# Changing an antibody's side chains against metallopeptidase ImmA

The surface of metallopeptidase ImmA covered by this antibody Fv was mostly helical. It combined a hydrophobic patch of leucine, isoleucine and tyrosine side chains with several glutamates and an arginine.

Target sequence: MDIKEFVLNITEKHGTTNPFEIAKNKEIIVLYEDLGNTLGFYNTYKRIKFIHINNQIDETTQRFVCAHELGHAVLHPKANTPFLRNQTFFSVDRLEIEANTFAVELLLTDEMIATYEDTRLSIQEVAEIYGVPGGFARLKTYKNN

Starting antibody: VH: QVQLQESGPGLVKPSETLSLTCTVSGFSISKFYWHWVRQAPGKGLEWLGVISFFGFTNYNTPFTSRLTISVDTSKNQFSLKLSSVTAADTAVYYCARGLPTYIDHWGQGTLVTVSS VL: EIVLTQSPDFQSVTPKEKVTITCRASQSVSKYLHWYQQKPDQSPKLLIKHVSESLSGIPSRFSGSGSGTDFTLTINSLEAEDAATYYCQQSENFQLTFGQGTKLEIK

A model of the two together, with the target as the first chain:
């Protein structure tokens, strides 16, 4: 599956890259609660999809978490894998890698990166501007020209 | 090419609200992060807080109850309000552009004196 | 709160000498350590980001090194124009703090 192409289709369909707005349009309920060491998780209850976001983390991280859990909601609707604070950038869990790739492609578009072309910022720095942890910037994919 | 210019009253009475505006030219405020830093006379630099182009704010912990940073994208400006000021708030106030983690462009600074 | 302690607070130096300024963090700041120069009556200017990455237009005589809690700014051959106050700054927890500053004067 080409996650970048999937994200581009979702972005076009909903007219936004905002993960909270996409979740709303997909009738996914976003909840905020103290989750301790868990950043967030996705689950289904009585056929309703829920994204749970730790209310003890900063708003920038919450945006990335929302995008990550939205990735589970659209790519892995039956998964119940929590997103832990200490998750490494080198996770071998395929579902988590795909959710992180979804979040990176949603939040850090090629157009956004191109906007900073003249600033000489690294891809990690541009990612951080958009609330993507810099270590996840390596998940970004590019098409050949 | 990026230019930042602070503006606002240079004199503020104790217990009142210090209010400053930063006008950004040569660059869109809808990118990057927008910081406020101050420097009391003869002292070092003190970070106050930042606002992202999303409107998300992060304040230096001691200032969270008194500080508001906001952005007006239509005017390409962002602003600082610091309530309940005392003489200890007398400083040169800098607006600045940067990332969440460092500052790459600074305004000229404006002295604000808190005095009766 | 992460405290940055610079050393020395003040140094009077002769042109062409090597100058070393240290910054010690109260806990690890990883690579989120940056250096600024502030000349008299001027705004600060970013010299080095991420410990050792020089900005465009910064003279090659400025270099940074270190890791974890101990960091160093080096000026390999001091010029008269380098008379300034130097600040380190960290941002590990998105709470930016500055060192107290190191003032360099030229003899």
């Amino acid at each position: 599956m080409d996650i970048k192409e999937f994200v581009l289709n979702i972005t076009e369909k909903h007219g936004t890259t905002n993960p909270f707005e996409i979740a709303k349009n997909k009738e996914i309920i976003v909840l905020y609660e103290d989750l301790g060491n868990t950043l967030g998780f996705y689950n289904t209850y009585k056929r309703i999809k829920f994204i749970h976001i730790n209310n003890q983390i900063d708003e920038t991280t919450q945006r990335f978490v929302c995008a990550h859990e939205l990735g589970h909601a659209v790519l892995h609707p039956k998964a119940n894998t929590p997103f832990l604070r200490n998750q490494t950038f080198f996770s071998v869990d395929r579902l988590e890698i795909e959710a992180n790739t979804f979040a990176v492609e949603l939040l850090l578009t090629d157009e956004m990166i191109a906007t900073y072309e003249d600033t000489r910022l690294s891809i990690q720095e541009v990612a951080e501007i958009y609330g993507v942890p810099g270590g996840f910037a390596r998940l970004k994919t590019y098409k050949n020209n | 090419q990026v230019q930042l210019q602070e503006s606002g009253p240079g004199l503020v009475k104790p217990s009142e609200t210090l209010s400053l505006t930063c006008t950004v030219s040569g660059f869109s405020i809808s990118k990057f992060y927008w910081h406020w830093v101050r420097q009391a006379p003869g002292k070092g630099l003190e970070w106050l807080g930042v606002i992202s182009f999303f409107g998300f704010t992060n304040y230096n912990t001691p200032f969270t109850s008194r500080l508001t940073i906001s952005v007006d994208t239509s005017k390409n400006q962002f602003s600082l309000k610091l309530s309940s000021v005392t003489a200890a708030d007398t400083a040169v106030y800098y607006c600045a552009r940067g990332l969440p983690t460092y500052i790459d462009h600074w305004g000229q600074g404006t002295l604000v004196t808190v005095s009766s | 709160e992460i405290v940055l302690t610079q050393s020395p607070d003040f140094q009077s130096v002769t042109p062409k000498e090597k100058v070393t300024i240290t910054c010690r963090a109260s806990q690890s700041v990883s690579k989120y350590l940056h250096w600024y120069q502030q000349k008299p009556d001027q705004s600060p200017k970013l010299l080095i980001k991420h410990v050792s990455e020089s900005l465009s237009g910064i003279p090659s005589r400025f270099s940074g090194s270190g890791s974890g809690t101990d960091f160093t700014l080096t000026i390999n051959s001091l010029e008269a124009e380098d008379a300034a106050t130097y600040y380190c700054q960290q941002s590990e927890n998105f709470q930016l703090t500055f060192g107290q500053g190191t003032k360099l004067e030229i003899k």

All structures and shifts in binding described here were computed, and none was confirmed by measurement. Numbering runs sequentially along each chain, and antibody residues are marked heavy or light. Each candidate was built on, and compared with, the incumbent, meaning the best design so far.

## 1. Heavy F32N

The heavy F32N variant was predicted to bind far less avidly than the incumbent. In CDR-H1, the phenylalanine had rested against target Y116, L121 and I129, and with asparagine the antibody could not be placed reliably. A small polar amide was probably a poor substitute for a ring on this hydrophobic patch. The starting design stayed.

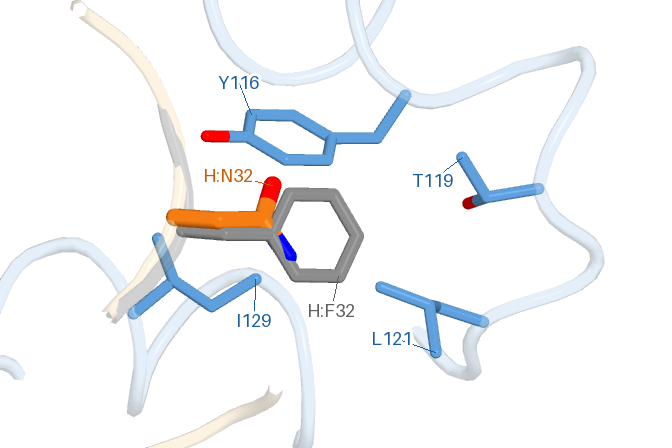
Heavy F32N is overlaid on the earlier pose, with the old side chain gray, the new one orange, and target Y116, T119, L121 and I129 blue. Here and below, any dashes link polar atoms that lie close in one sampled model; the text counts only contacts that most of the models share.

## 2. Light E92Y

Relative to the incumbent, light E92Y made the modelled interaction much weaker. This CDR-L3 glutamate had no consistent contact with the target, and the variant had no dependable binding mode, so the contacts did not explain the loss. Glutamate was kept.

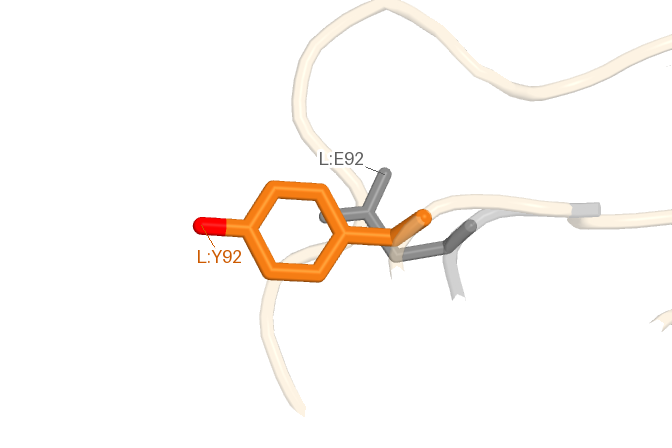
Light E92Y is shown with no target residue near enough to draw.

## 3. Heavy T101V

Against the incumbent, heavy T101V lost heavily on predicted affinity. The CDR-H3 threonine had only grazed target E128, yet the variant's placement became uncertain. Valine is similar in size but has a methyl in place of the hydroxyl, which may have supported the loop's shape or its hydration. The change was dropped.

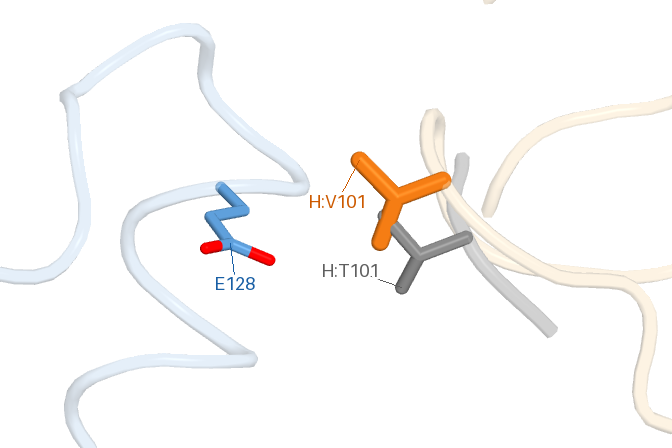
Heavy T101V is shown beside target E128.

## 4. Light F94P + light Q95P

With light F94P + Q95P in place, the antibody was predicted to outperform the incumbent. Neither original CDR-L3 residue had engaged the target steadily. Afterwards, light P94 brushed target D58, light P95 still had no lasting contact, and heavy P100 gained packing against target I129.

Prolines restrict the backbone, so a stiffer CDR-L3 may have helped position the neighbouring CDR-H3. Neither change could be credited alone, and both were carried forward.

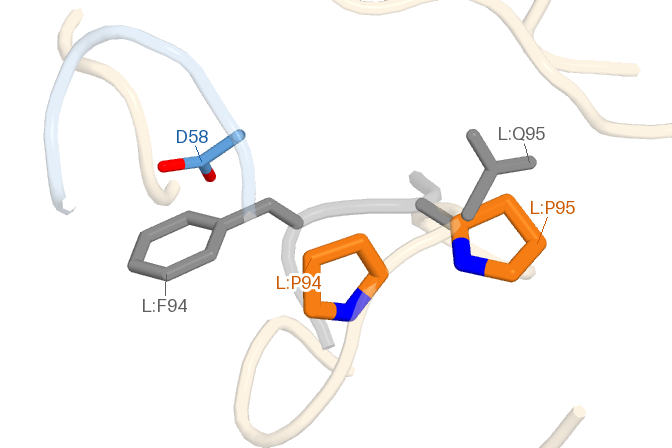
Light F94P + Q95P is shown with target D58.

## 5. Heavy F53W

Binding was computed for heavy F53W, which hurt it badly. The CDR-H2 phenylalanine had lain against target I129 and Y130, whereas tryptophan yielded no trustworthy complex. Its larger double ring may not have fitted the available space. The incumbent stood.

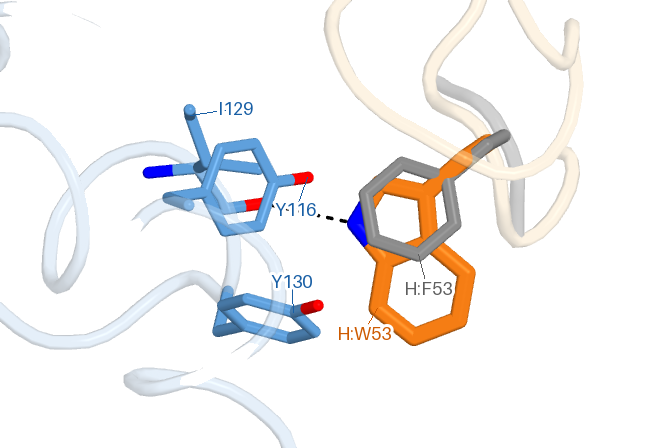
Heavy F53W is shown with target Y116, I129 and Y130.

## 6. Heavy S52N

Once heavy S52N was made, binding was expected to be better than the incumbent's. Serine at this CDR-H2 position had no steady partner on the target, while asparagine just reached target T60. Nearby, heavy F56 lost its packing against target R63. The longer amide plausibly offered the threonine a polar partner that serine was too short to provide. This candidate became the incumbent.

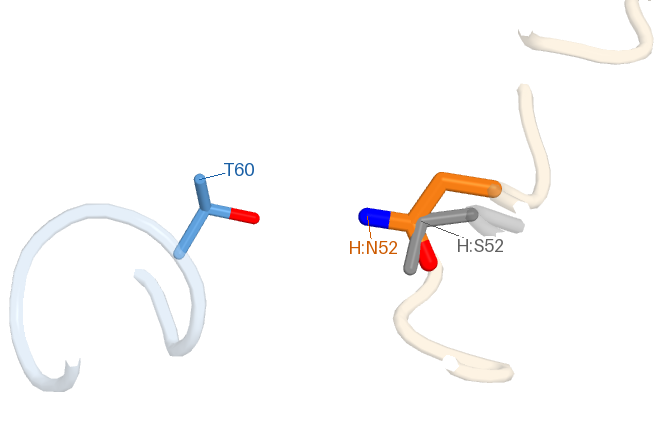
Heavy S52N is shown next to target T60.

## 7. Heavy P100Y

The heavy P100Y variant was predicted to bind much less avidly than the incumbent. The CDR-H3 proline had nestled against target E128 and I129, and no convincing arrangement emerged with tyrosine. The change added bulk and released a backbone constraint, either of which could have disturbed the loop. Proline stayed.

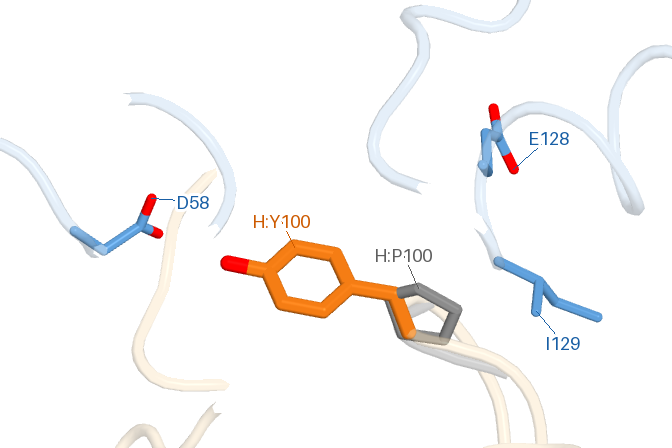
Heavy P100Y is overlaid on the earlier pose with target D58, E128 and I129.

## 8. Heavy T101I

Compared with the incumbent, heavy T101I made the computed interaction far weaker and was discarded. The threonine's glancing contact with target E128 gave way to an uncertain complex. Isoleucine, like valine, keeps threonine's branching but lacks its hydroxyl, which strengthened the inference that the polar group mattered here.

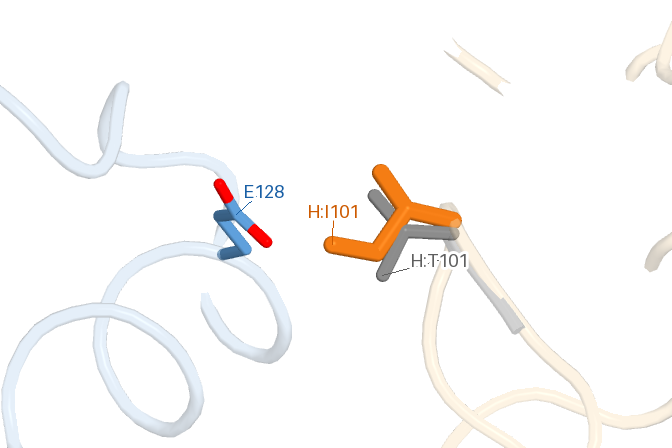
Heavy T101I is shown beside target E128.

## 9. Heavy Y102K

Against the incumbent, heavy Y102K lost by a wide margin on predicted affinity. The CDR-H3 tyrosine had both hydrogen-bonded to target E125 and leaned against it. Lysine can pair with glutamate, but this variant could not be positioned with confidence. A flexible charged chain apparently could not replace a rigid ring and its hydroxyl, perhaps because light K49 already formed a salt bridge with that glutamate. Tyrosine was retained.

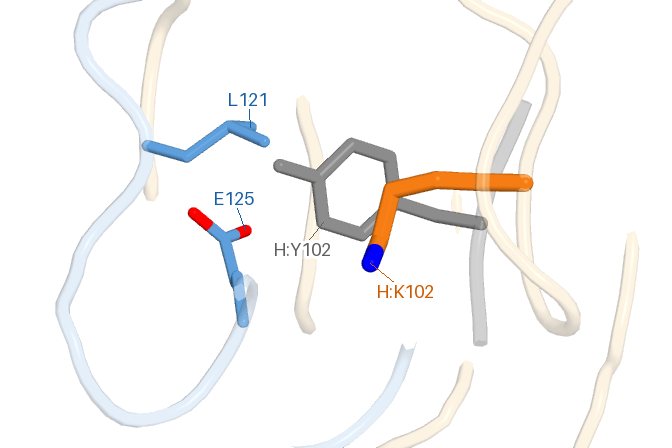
Heavy Y102K is shown with target L121 and E125.

## 10. Heavy F32K

With heavy F32K in place, the antibody fell far short of the incumbent in predicted binding. By this stage, heavy F32 lay against target Y116, T119 and L121 and made a backbone hydrogen bond to that tyrosine. Lysine, like asparagine earlier, left no reliable complex, again suggesting that this patch suited a hydrophobic ring better than a polar group. The incumbent was unchanged.

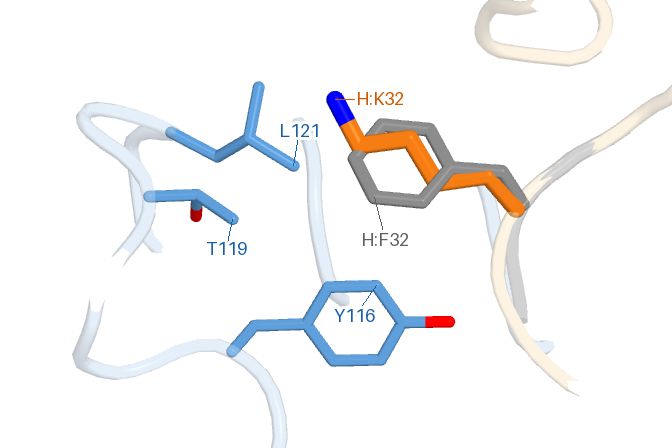
Heavy F32K is overlaid on the earlier pose with target Y116, T119 and L121.

## 11. Heavy F56L + heavy P100Q

Binding was modelled for heavy F56L + P100Q, which harmed it greatly. Heavy F56 in CDR-H2 had covered target E59 and T60, and heavy P100 had met target E128 and I129. The variant's placement was too doubtful to assign new contacts. Losing the proline was a plausible cause, given heavy P100Y, but the leucine was never tested alone. Neither change was kept.

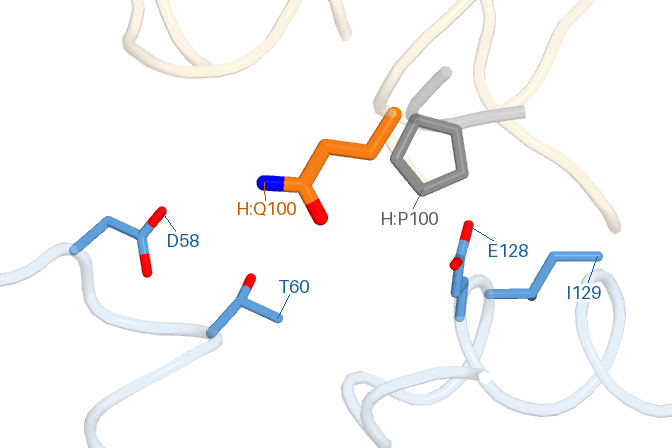
Heavy P100Q is shown with target D58, T60, E128 and I129.

## 12. Heavy F53Y

Once heavy F53Y was made, binding was expected to be far poorer. Tyrosine added only a hydroxyl to the ring that had contacted target I129 and Y130, yet no dependable pose remained. Together with the tryptophan result, this suggested little tolerance for extra size or polarity. The candidate was set aside.

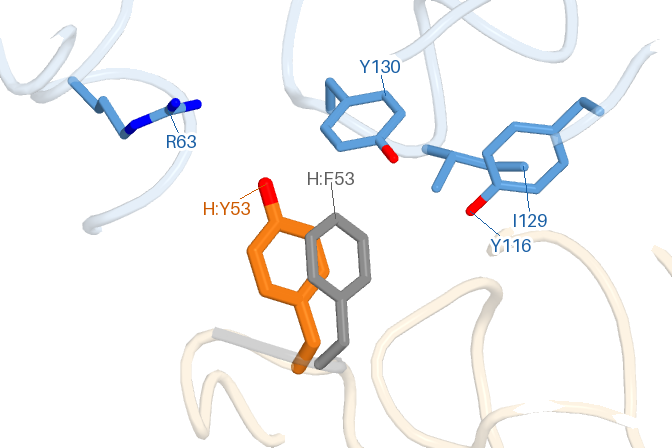
Heavy F53Y is shown with target R63, Y116, I129 and Y130.

## 13. Heavy Y33T + light H50G

The heavy Y33T + light H50G variant was predicted to bind about as well as the incumbent. Heavy Y33 in CDR-H1 had pressed against target I129 and hydrogen-bonded to its backbone, while light H50 in CDR-L2 had rested on target E125. Neither smaller replacement held a steady contact. Heavy F53 also lost its packing with target I129, and light Y32 its hydrogen bond to target E128, although heavy F56 regained target R63.

The contacts did not explain why so many losses cost so little. The incumbent remained.

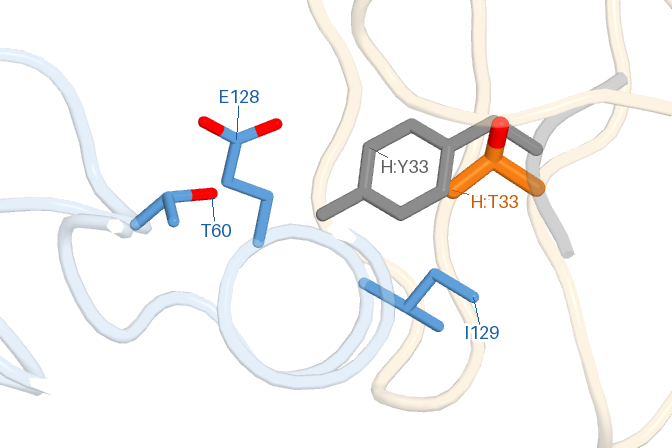
Heavy Y33T is shown with target T60, E128 and I129.

## 14. Heavy F53L

Relative to the incumbent, heavy F53L made the predicted interaction much stronger. Leucine packed against target I129 and Y130, just as phenylalanine had. Meanwhile, the backbone hydrogen bond to target Y116 passed from heavy F32 to heavy K31.

A smaller, more adaptable hydrophobic side chain may have let the neighbouring loops settle more comfortably, a reading that also fitted the losses with tryptophan and tyrosine. The change was carried forward.

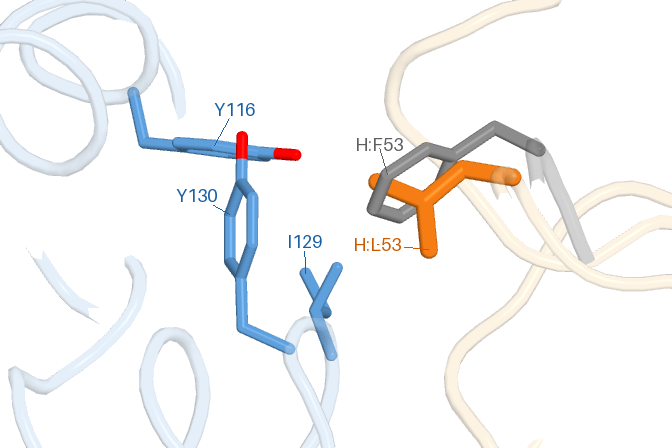
Heavy F53L is shown with target Y116, I129 and Y130.

## 15. Heavy K31N + heavy F56Q

Against the incumbent, heavy K31N + F56Q lost substantially on computed affinity. In CDR-H1, heavy N31 still lay against target Y116, but the backbone hydrogen bond returned to heavy F32. Heavy Q56 kept the contact with target E59 but not with T60, and light H50 no longer packed against target E125. Trading a long lysine and a broad ring for amides probably reduced nonpolar packing, though their effects could not be separated. Both changes were dropped.

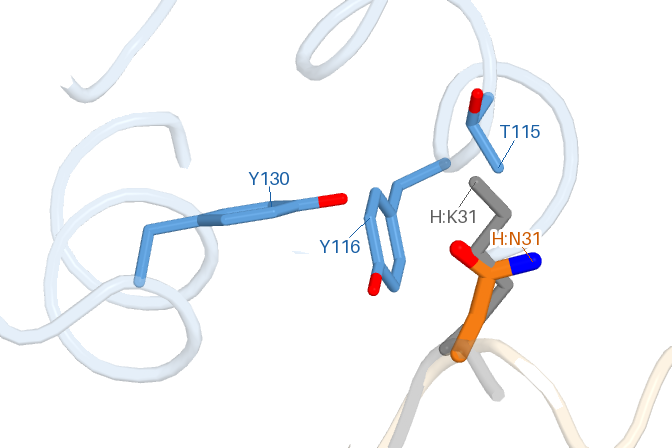
Heavy K31N is shown with target T115, Y116 and Y130.

## The resulting design

The best design was candidate 14, which carried light F94P + Q95P and heavy S52N + F53L. It was predicted to bind far better than the starting antibody. In its confidently modelled interface, heavy N52 formed a hydrogen bond with target T60.

Final antibody: VH: QVQLQESGPGLVKPSETLSLTCTVSGFSISKFYWHWVRQAPGKGLEWLGVINLFGFTNYNTPFTSRLTISVDTSKNQFSLKLSSVTAADTAVYYCARGLPTYIDHWGQGTLVTVSS VL: EIVLTQSPDFQSVTPKEKVTITCRASQSVSKYLHWYQQKPDQSPKLLIKHVSESLSGIPSRFSGSGSGTDFTLTINSLEAEDAATYYCQQSENPPLTFGQGTKLEIK

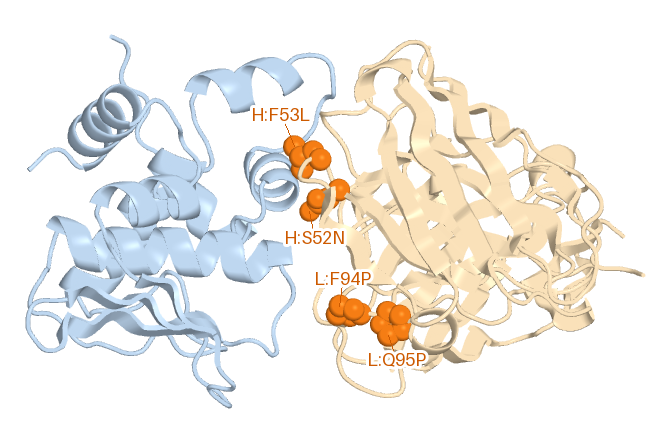
The whole final complex is shown with the target pale blue, the antibody pale orange, and side chains that differ from the start as orange spheres.

## What ImmA wants from a binder

The predictions favored hydrophobic cover for target Y116, L121, I129 and Y130. That meant a phenylalanine at heavy 32 and a compact leucine at heavy 53, alongside heavy F54 and L99, which were never varied. Around target E125 and E128, they favored keeping proline, threonine and tyrosine at heavy 100 to 102, with light K49 and Y32 supplying further polar contacts. An asparagine at heavy 52 and the proline pair at light 94 and 95 also improved predicted binding.

They disfavored polar or charged replacements at heavy 32, larger aromatics at heavy 53, loss of the heavy 100 proline, aliphatic side chains at heavy 101, lysine at heavy 102 and tyrosine at light 92. Heavy K31 and F56 seemed worth keeping, though they were changed only in pairs. Contacts alone were an incomplete guide: heavy Y33 and light H50 could be shortened together at little predicted cost, while heavy T101, which scarcely met the target, tolerated neither replacement tried.